# Shaping a minibinder against a WXG100 family protein

The target is a WXG100 family type VII secretion target from Actinomycetes.

Target sequence: MITSLDATAQLALQFQAQQLRIIGERLSYVRALLPLESIDWRGPAQQRFEEGVLEIHRDLARTRALIERIESRTMNAASQMSARVG

Starting binder sequence: LRAELERTEKELKELKEMIRSMAEKAGVLIEPSGSEGAKEFKKKMEELEGLVQADIEETERILS

The predicted pose of the binder on its target:
């Protein structure tokens, strides 16, 4: 028997997983706003800017991995709640 | 379930900090280059930070 509190938590977990999916998709999109440019290494200032962009791209990869891990855990928790009650 | 929600909340807070850090790095990049891409990136990161904060608040509400 499922209680109203369990049903509310299950719905919240499903909603959070959906939001994390949207966030991950948007992170993939925003990578294009900072393209990796190595075509014109014209001086130290431009090199440092491009190194900064590379650092952000590495951070994006780490952030996306974390989002995927949280999303997977949240979906699993929602499924386990349904199975336990059912 | 509560242990799973507490772990999720901790990870969401970590996620928020990573997103904010990227927004701050993008802000530093704007002044040297005038990059419109970095400006828009920062704006988008701030929007995503808000979505993560909303998830954190929802998780705390469920745990309370």
């Amino acid at each position: 028997m499922i209680t109203s509190l369990d049903a509310t938590a299950q719905l919240a977990l499903q909603f959070q997983a959906q939001q994390l999916r949207i966030i991950g998709e948007r992170l993939s999109y925003v990578r294009a706003l900072l393209p990796l440019e190595s075509i014109d290494w014209r001086g130290p200032a431009q090199q440092r800017f491009e190194e900064g962009v590379l650092e952000i791209h590495r951070d994006l990869a780490r952030t996306r991995a974390l989002i995927e891990r949280i999303e997977s855990r949240t979906m699993n928790a929602a499924s386990q709640m349904s199975a336990r009650v059912g | 379930l509560r242990a799973e929600l507490e772990r999720t909340e901790k990870e969401l807070k970590e996620l928020k900090e990573m997103i904010r850090s990227m927004a701050e790095k993008a802000g530093v990049l704007i002044e040297p280059s005038g990059s419109e891409g970095a400006k828009e990136f920062k704006k988008k990161m701030e929007e995503l930070e808000g979505l993560v904060q909303a998830d954190i608040e929802e998780t705390e509400r469920i745990l309370s």

All structures and binding outcomes here are computed predictions, with no affinity measurements behind them.

## Along the binder's two helices

Do the binder edits D55Y and I62F together bring a gain of affinity? No, predicted affinity is about the same. On the binder's second helix, Tyr55 trades aspartate's backbone hydrogen bond with target Gln16 for a hydrogen bond to Gln19, and also reaches target Ile23. Phe62 keeps isoleucine's contact with target Ala12 and adds Thr8. The added contacts bring no net benefit, so the starting design remains the current lead.

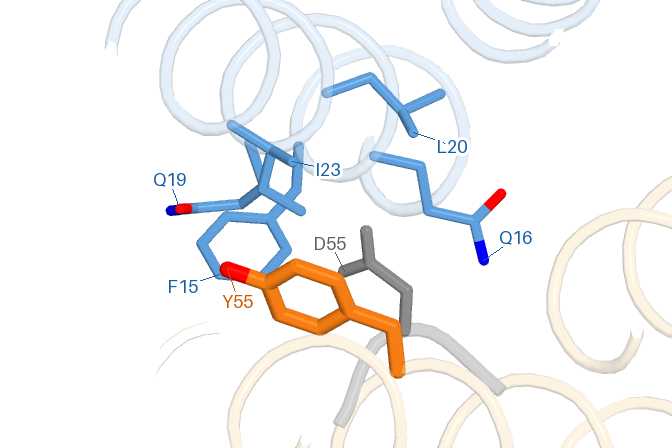
D55Y, with the old side chain in gray, the new one in orange, and target residues including Gln16, Gln19 and Ile23 in blue. Throughout, dashed lines are the polar contacts of just the one model drawn; the text counts only contacts that most of the models share.

Is the M22L mutant predicted to be the better binder? No, it is predicted to be comparable. Met22, on the binder's first helix, lies against target Asp59, Leu60 and Thr63. Leucine exchanges Thr63 for Ile56, so either hydrophobic side chain seems able to cover this patch. Methionine stays.

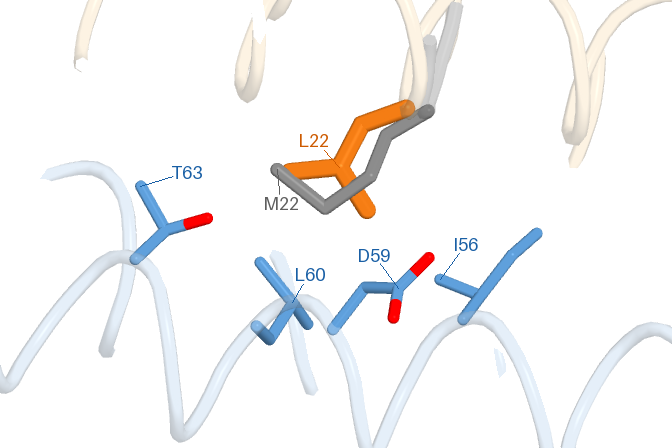
M22L beside target Ile56, Asp59, Leu60 and Thr63.

Should V52Y go into an affinity-maturation round? No, it is predicted to undermine binding severely. Binder Val52 only grazes target Ile23, whereas tyrosine presses against Leu20 and Ile23. Nearby, binder Leu51 loses target Ile23 and binder Asp55 loses its backbone hydrogen bond with target Gln16. The large ring may be wedging its neighbours away.

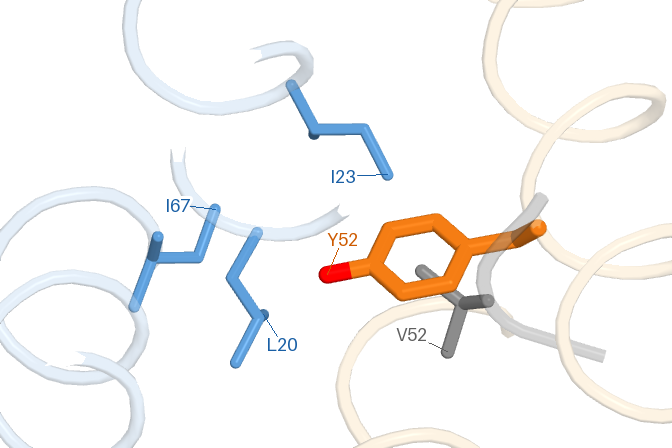
V52Y beside target Leu20, Ile23 and Ile67.

## The binder's N-terminus and central face

What happens to binding with L1F? Very little, according to the prediction. Leucine and phenylalanine both rest on target Met81, so the ring finds no new partner at the binder's tip. The current lead keeps Leu1.

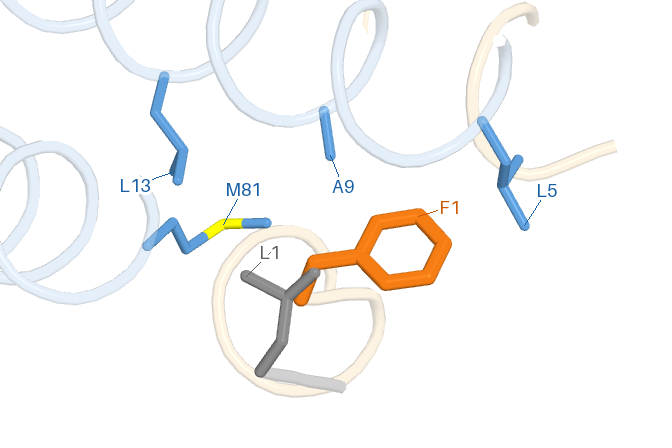
L1F with target Leu5, Ala9, Leu13 and Met81.

What do E11Q and M45R do to the interaction? They are predicted to loosen it greatly. In the current lead, Glu11 lies against target Ile70 and forms a salt bridge with Arg73, while binder Met45 covers target Leu27 and Val30. The mutant cannot be placed reliably on the target, so its contacts are unknown. Removing a charge pair and putting a charge on a hydrophobic patch could both hurt, but their effects cannot be separated.

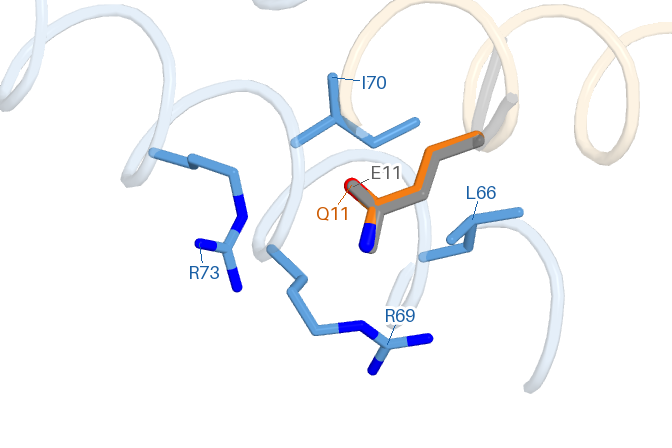
E11Q, with the mutant laid onto the earlier design's pose, near target Leu66, Arg69, Ile70 and Arg73.

Is the mutant with A26Y and T59K worth pursuing? No, its predicted binding is far worse. Tyr26 leans on target Ile56, which alanine hardly reaches, and Lys59 retains threonine's hydrogen bond to target Gln16. Meanwhile, binder Lys25 loses its packing against target Glu55 and Ile56, and binder Ser35 leaves target Phe49. Crowding by tyrosine is plausible, though Lys59 may share the blame.

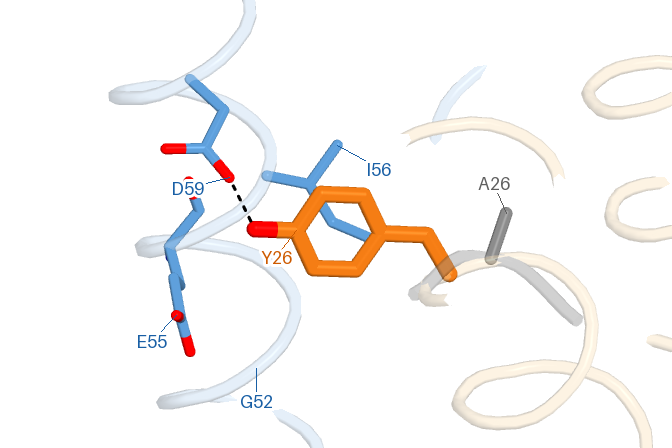
A26Y beside target Gly52, Glu55, Ile56 and Asp59.

Is L48K a gain-of-affinity edit? No, it reduces predicted affinity. Binder Leu48 spans target Ile23, Arg26 and Leu27, and lysine gives up Leu27. It also brings a positive charge to a largely hydrophobic patch beside target Arg26, which is probably a poor match.

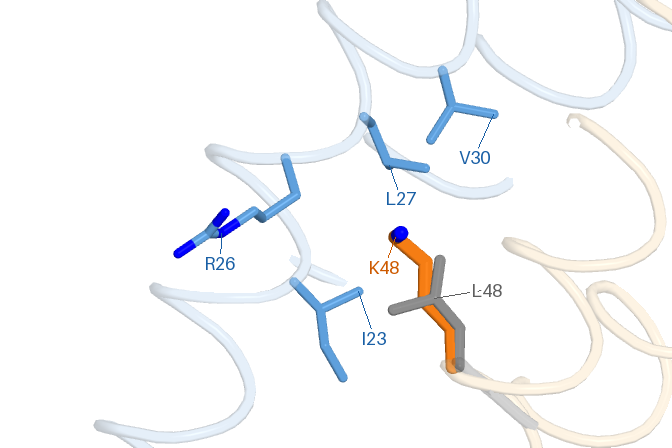
L48K beside target Ile23, Arg26, Leu27 and Val30.

Is the D55H mutant expected to bind better? No, it is predicted to be comparable. Histidine stays against target Gln19 and adds Phe15, but lacks aspartate's backbone hydrogen bond with target Gln16. The gain and loss may offset each other, and the binder keeps Asp55.

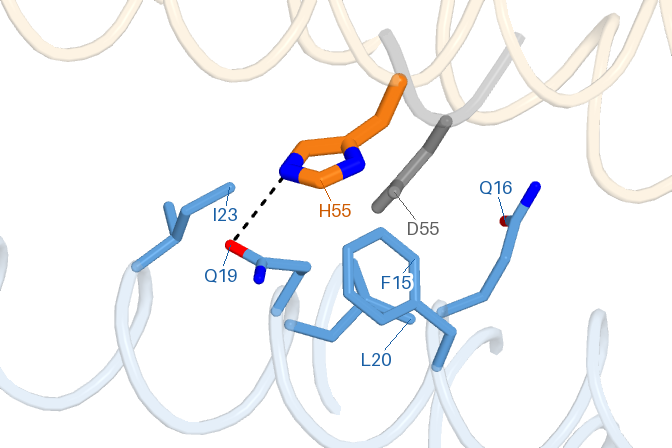
D55H near target Phe15, Gln16 and Gln19.

## Both ends of the binder's first helix

Do T8F and K25M belong in an affinity-maturation round? No, together they are predicted to weaken binding. Phe8 settles against target Thr74, which threonine only brushes. Met25 preserves lysine's packing against target Glu55 and Ile56 but cannot form its salt bridges with Glu55 and Asp59. Losing that charge pairing is a likely cause, although neither edit is tested alone.

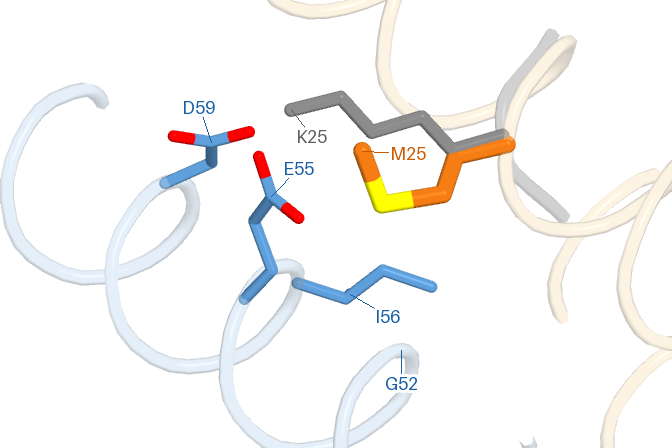
K25M beside target Glu55, Ile56 and Asp59.

What happens to binding if we go with R7K and P32I? Predicted binding improves, and this mutant becomes the current lead. Like the arginine it replaces, Lys7 sits against target Arg73 despite their shared positive charge. Binder Pro32 has no steady partner, whereas Ile32 lies against target Arg48 and Phe49. Binder Leu29 also gains target Val53. The added hydrophobic packing is the likelier explanation, but the pair does not isolate it.

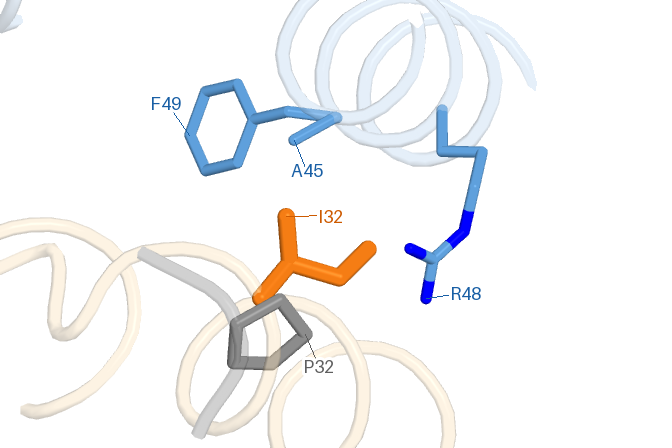
P32I beside target Ala45, Arg48 and Phe49.

## From the central face to the binder's termini

What does L48A do to the interaction? Nothing notable, as the modelled interaction holds. Alanine gives up leucine's contacts with target Arg26 and Leu27 and scarcely reaches Ile23. This suggests that the earlier lysine suffers more from its charge than from lost packing. The current lead retains Leu48.

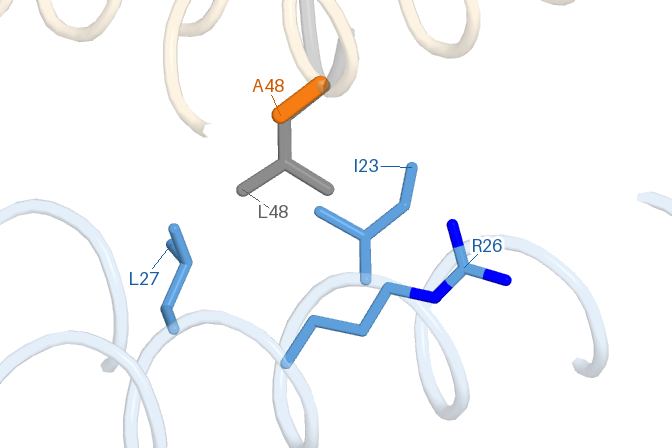
L48A beside target Ile23, Arg26 and Leu27.

Is the combination of M18T and I62H worth pursuing? No, it is expected to bind worse. Binder Met18 spans target Arg62 and Thr63, while the shorter threonine reaches only Thr63. His62 keeps isoleucine's contact with target Ala12 and adds Thr8. Both edits make a hydrophobic position more polar, and either could be responsible.

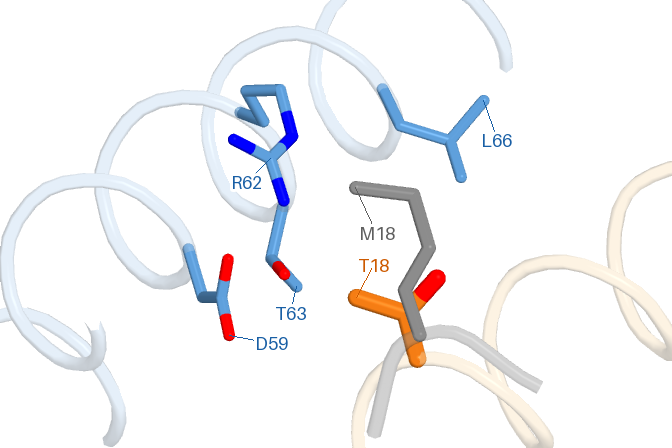
M18T beside target Asp59, Arg62, Thr63 and Leu66.

Does E58N bring a gain of affinity? Yes, predicted affinity improves, and the edit joins the current lead. Binder Glu58 only skims target Ala12 and Phe15. Asparagine hydrogen-bonds to the backbone of target Ala12 and to Gln16, while binder Asp55 gains a hydrogen bond to target Gln19. An amide can donate hydrogen bonds as well as accept them, which probably suits this site better than glutamate's carboxylate.

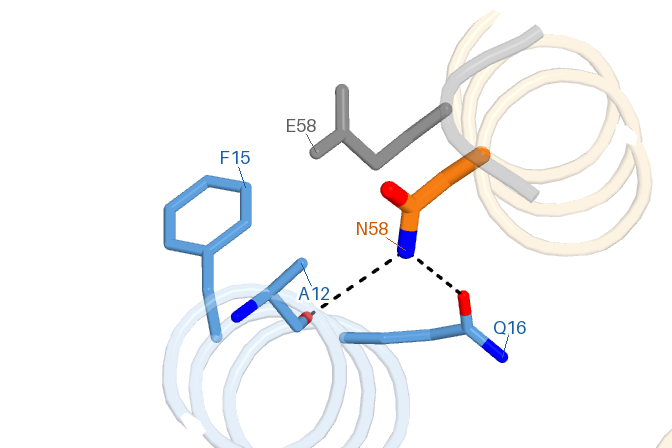
E58N beside target Ala12, Phe15 and Gln16.

Is the L1Y mutant predicted to be the better binder? No, the prediction is about level. Tyrosine keeps leucine's contacts with target Ala77 and Met81, extends to Gln80 and Arg84, and adds hydrogen bonds with target Asp6 and Gln80. These contacts do not explain the flat result, though a mobile chain end may profit little from them. Leucine stays.

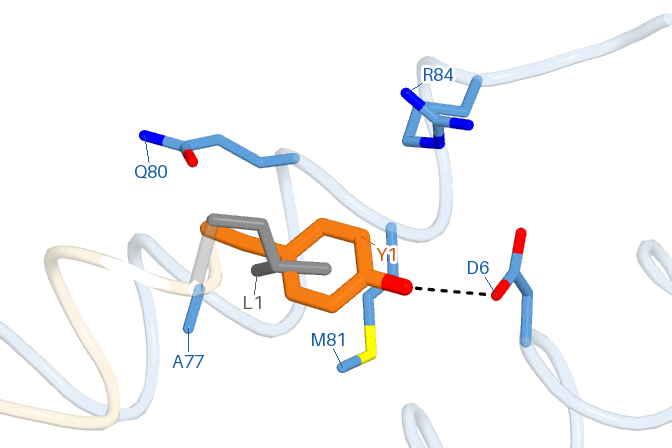
L1Y with target Asp6, Ala77, Gln80, Met81 and Arg84.

## Around target Leu66

Should L15A go into an affinity-maturation round? Yes, it is predicted to boost binding, and it enters the current lead. Binder Leu15 contacts target Leu66, Ile67 and Ile70, whereas alanine retains only Leu66. Elsewhere, binder Ile19 gains target Thr63 and binder Met45 loses target Leu27, among other shifts. The smaller side chain may let the helices settle more comfortably, but the contacts alone do not establish why it helps.

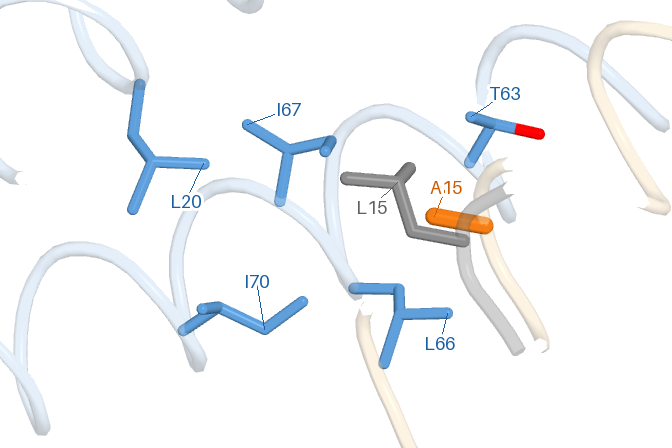
L15A near target Thr63, Leu66, Ile67 and Ile70.

## The binder's turn and the interface edges

What happens to binding with S33L? It is predicted to stay roughly unchanged. At the end of the binder's first helix, leucine keeps serine's contact with target Phe49 and adds Gln46. A larger hydrophobic group seems to offer little extra here, so serine stays.

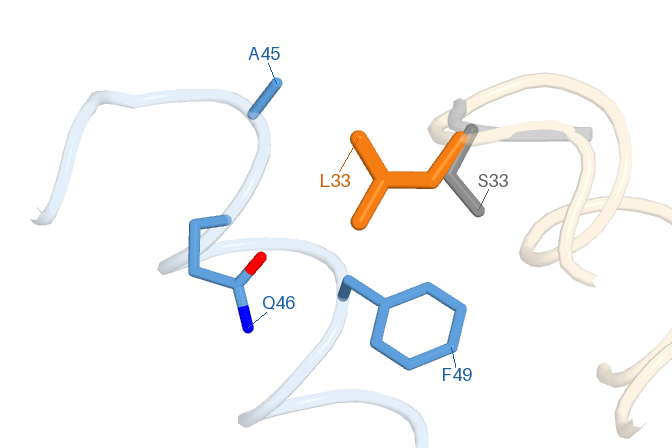
S33L beside target Ala45, Gln46 and Phe49.

How do G37R and L51V affect the interaction? They are predicted to loosen it. Binder Gly37 makes only glancing contact with target Leu33 and Leu34, while arginine lies against Leu33 and Pro35. Val51 keeps target Ile23 but loses leucine's packing and backbone hydrogen bond with target Gln19. Valine's shorter reach and lower helix propensity may matter, as may arginine's bulk near the turn. Neither edit is kept.

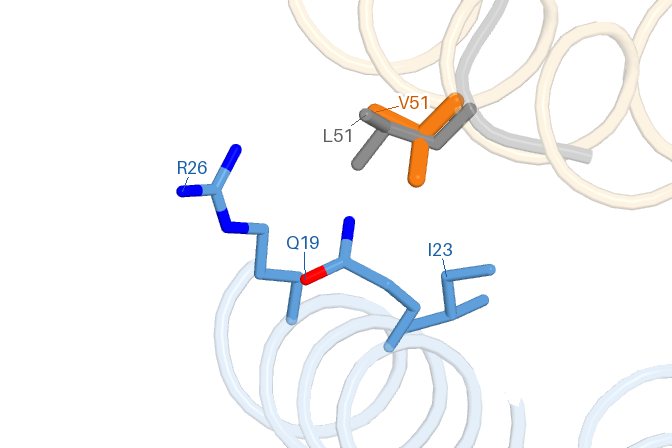
L51V beside target Gln19, Ile23 and Arg26.

Is the K7M mutant worth pursuing? Not for binding, which is predicted to be unchanged. Methionine rests against target Arg73 as lysine does, but without the like charge. That repulsion apparently costs little, and the binder keeps Lys7.

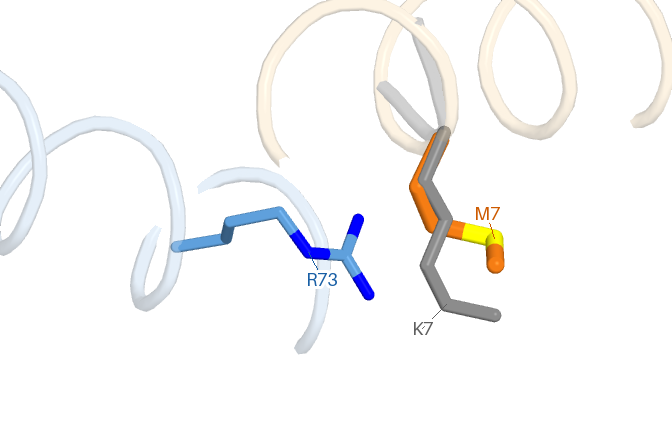
K7M beside target Arg73.

## The whole interface

The best design overall carries R7K, L15A, P32I and E58N. It is predicted to bind far better than the starting design, and its interface is modelled with confidence.

Final binder sequence: LRAELEKTEKELKEAKEMIRSMAEKAGVLIEISGSEGAKEFKKKMEELEGLVQADIENTERILS

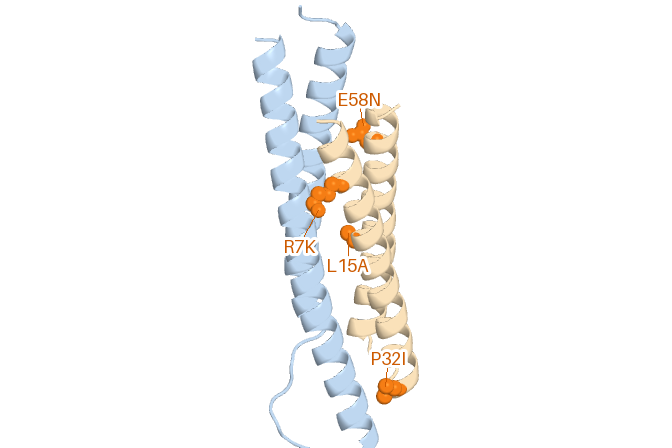
The final complex, with the target in pale blue, the binder in pale orange, and side chains that differ from the start as orange spheres.

The predictions favor a long hydrophobic face. Binder Met18 and Met22 cover the target helix around Leu60 and Thr63, binder Leu29 and Ile32 meet target Phe49, and binder Phe41 and Met45 gather around target Val30. Phe41 is never varied, so its role is inferred from contacts alone. Within this face, fit appears to matter more than size: alanine is preferred to leucine at binder position 15, and valine to tyrosine at 52.

Among polar groups, the predictions favor a short amide at binder position 58, facing target Gln16 and the Ala12 backbone. They also support keeping binder Glu11 opposite target Arg73 and binder Lys25 opposite target Glu55 and Asp59, although that evidence comes from paired edits.

They argue against a large ring at binder position 52 and lysine at 48. Paired edits also cast suspicion on bulk at 26, charge at 45, and shorter side chains at 18 and 51. Extra contacts at binder positions 1 and 33 are tolerated but bring no predicted gain in affinity.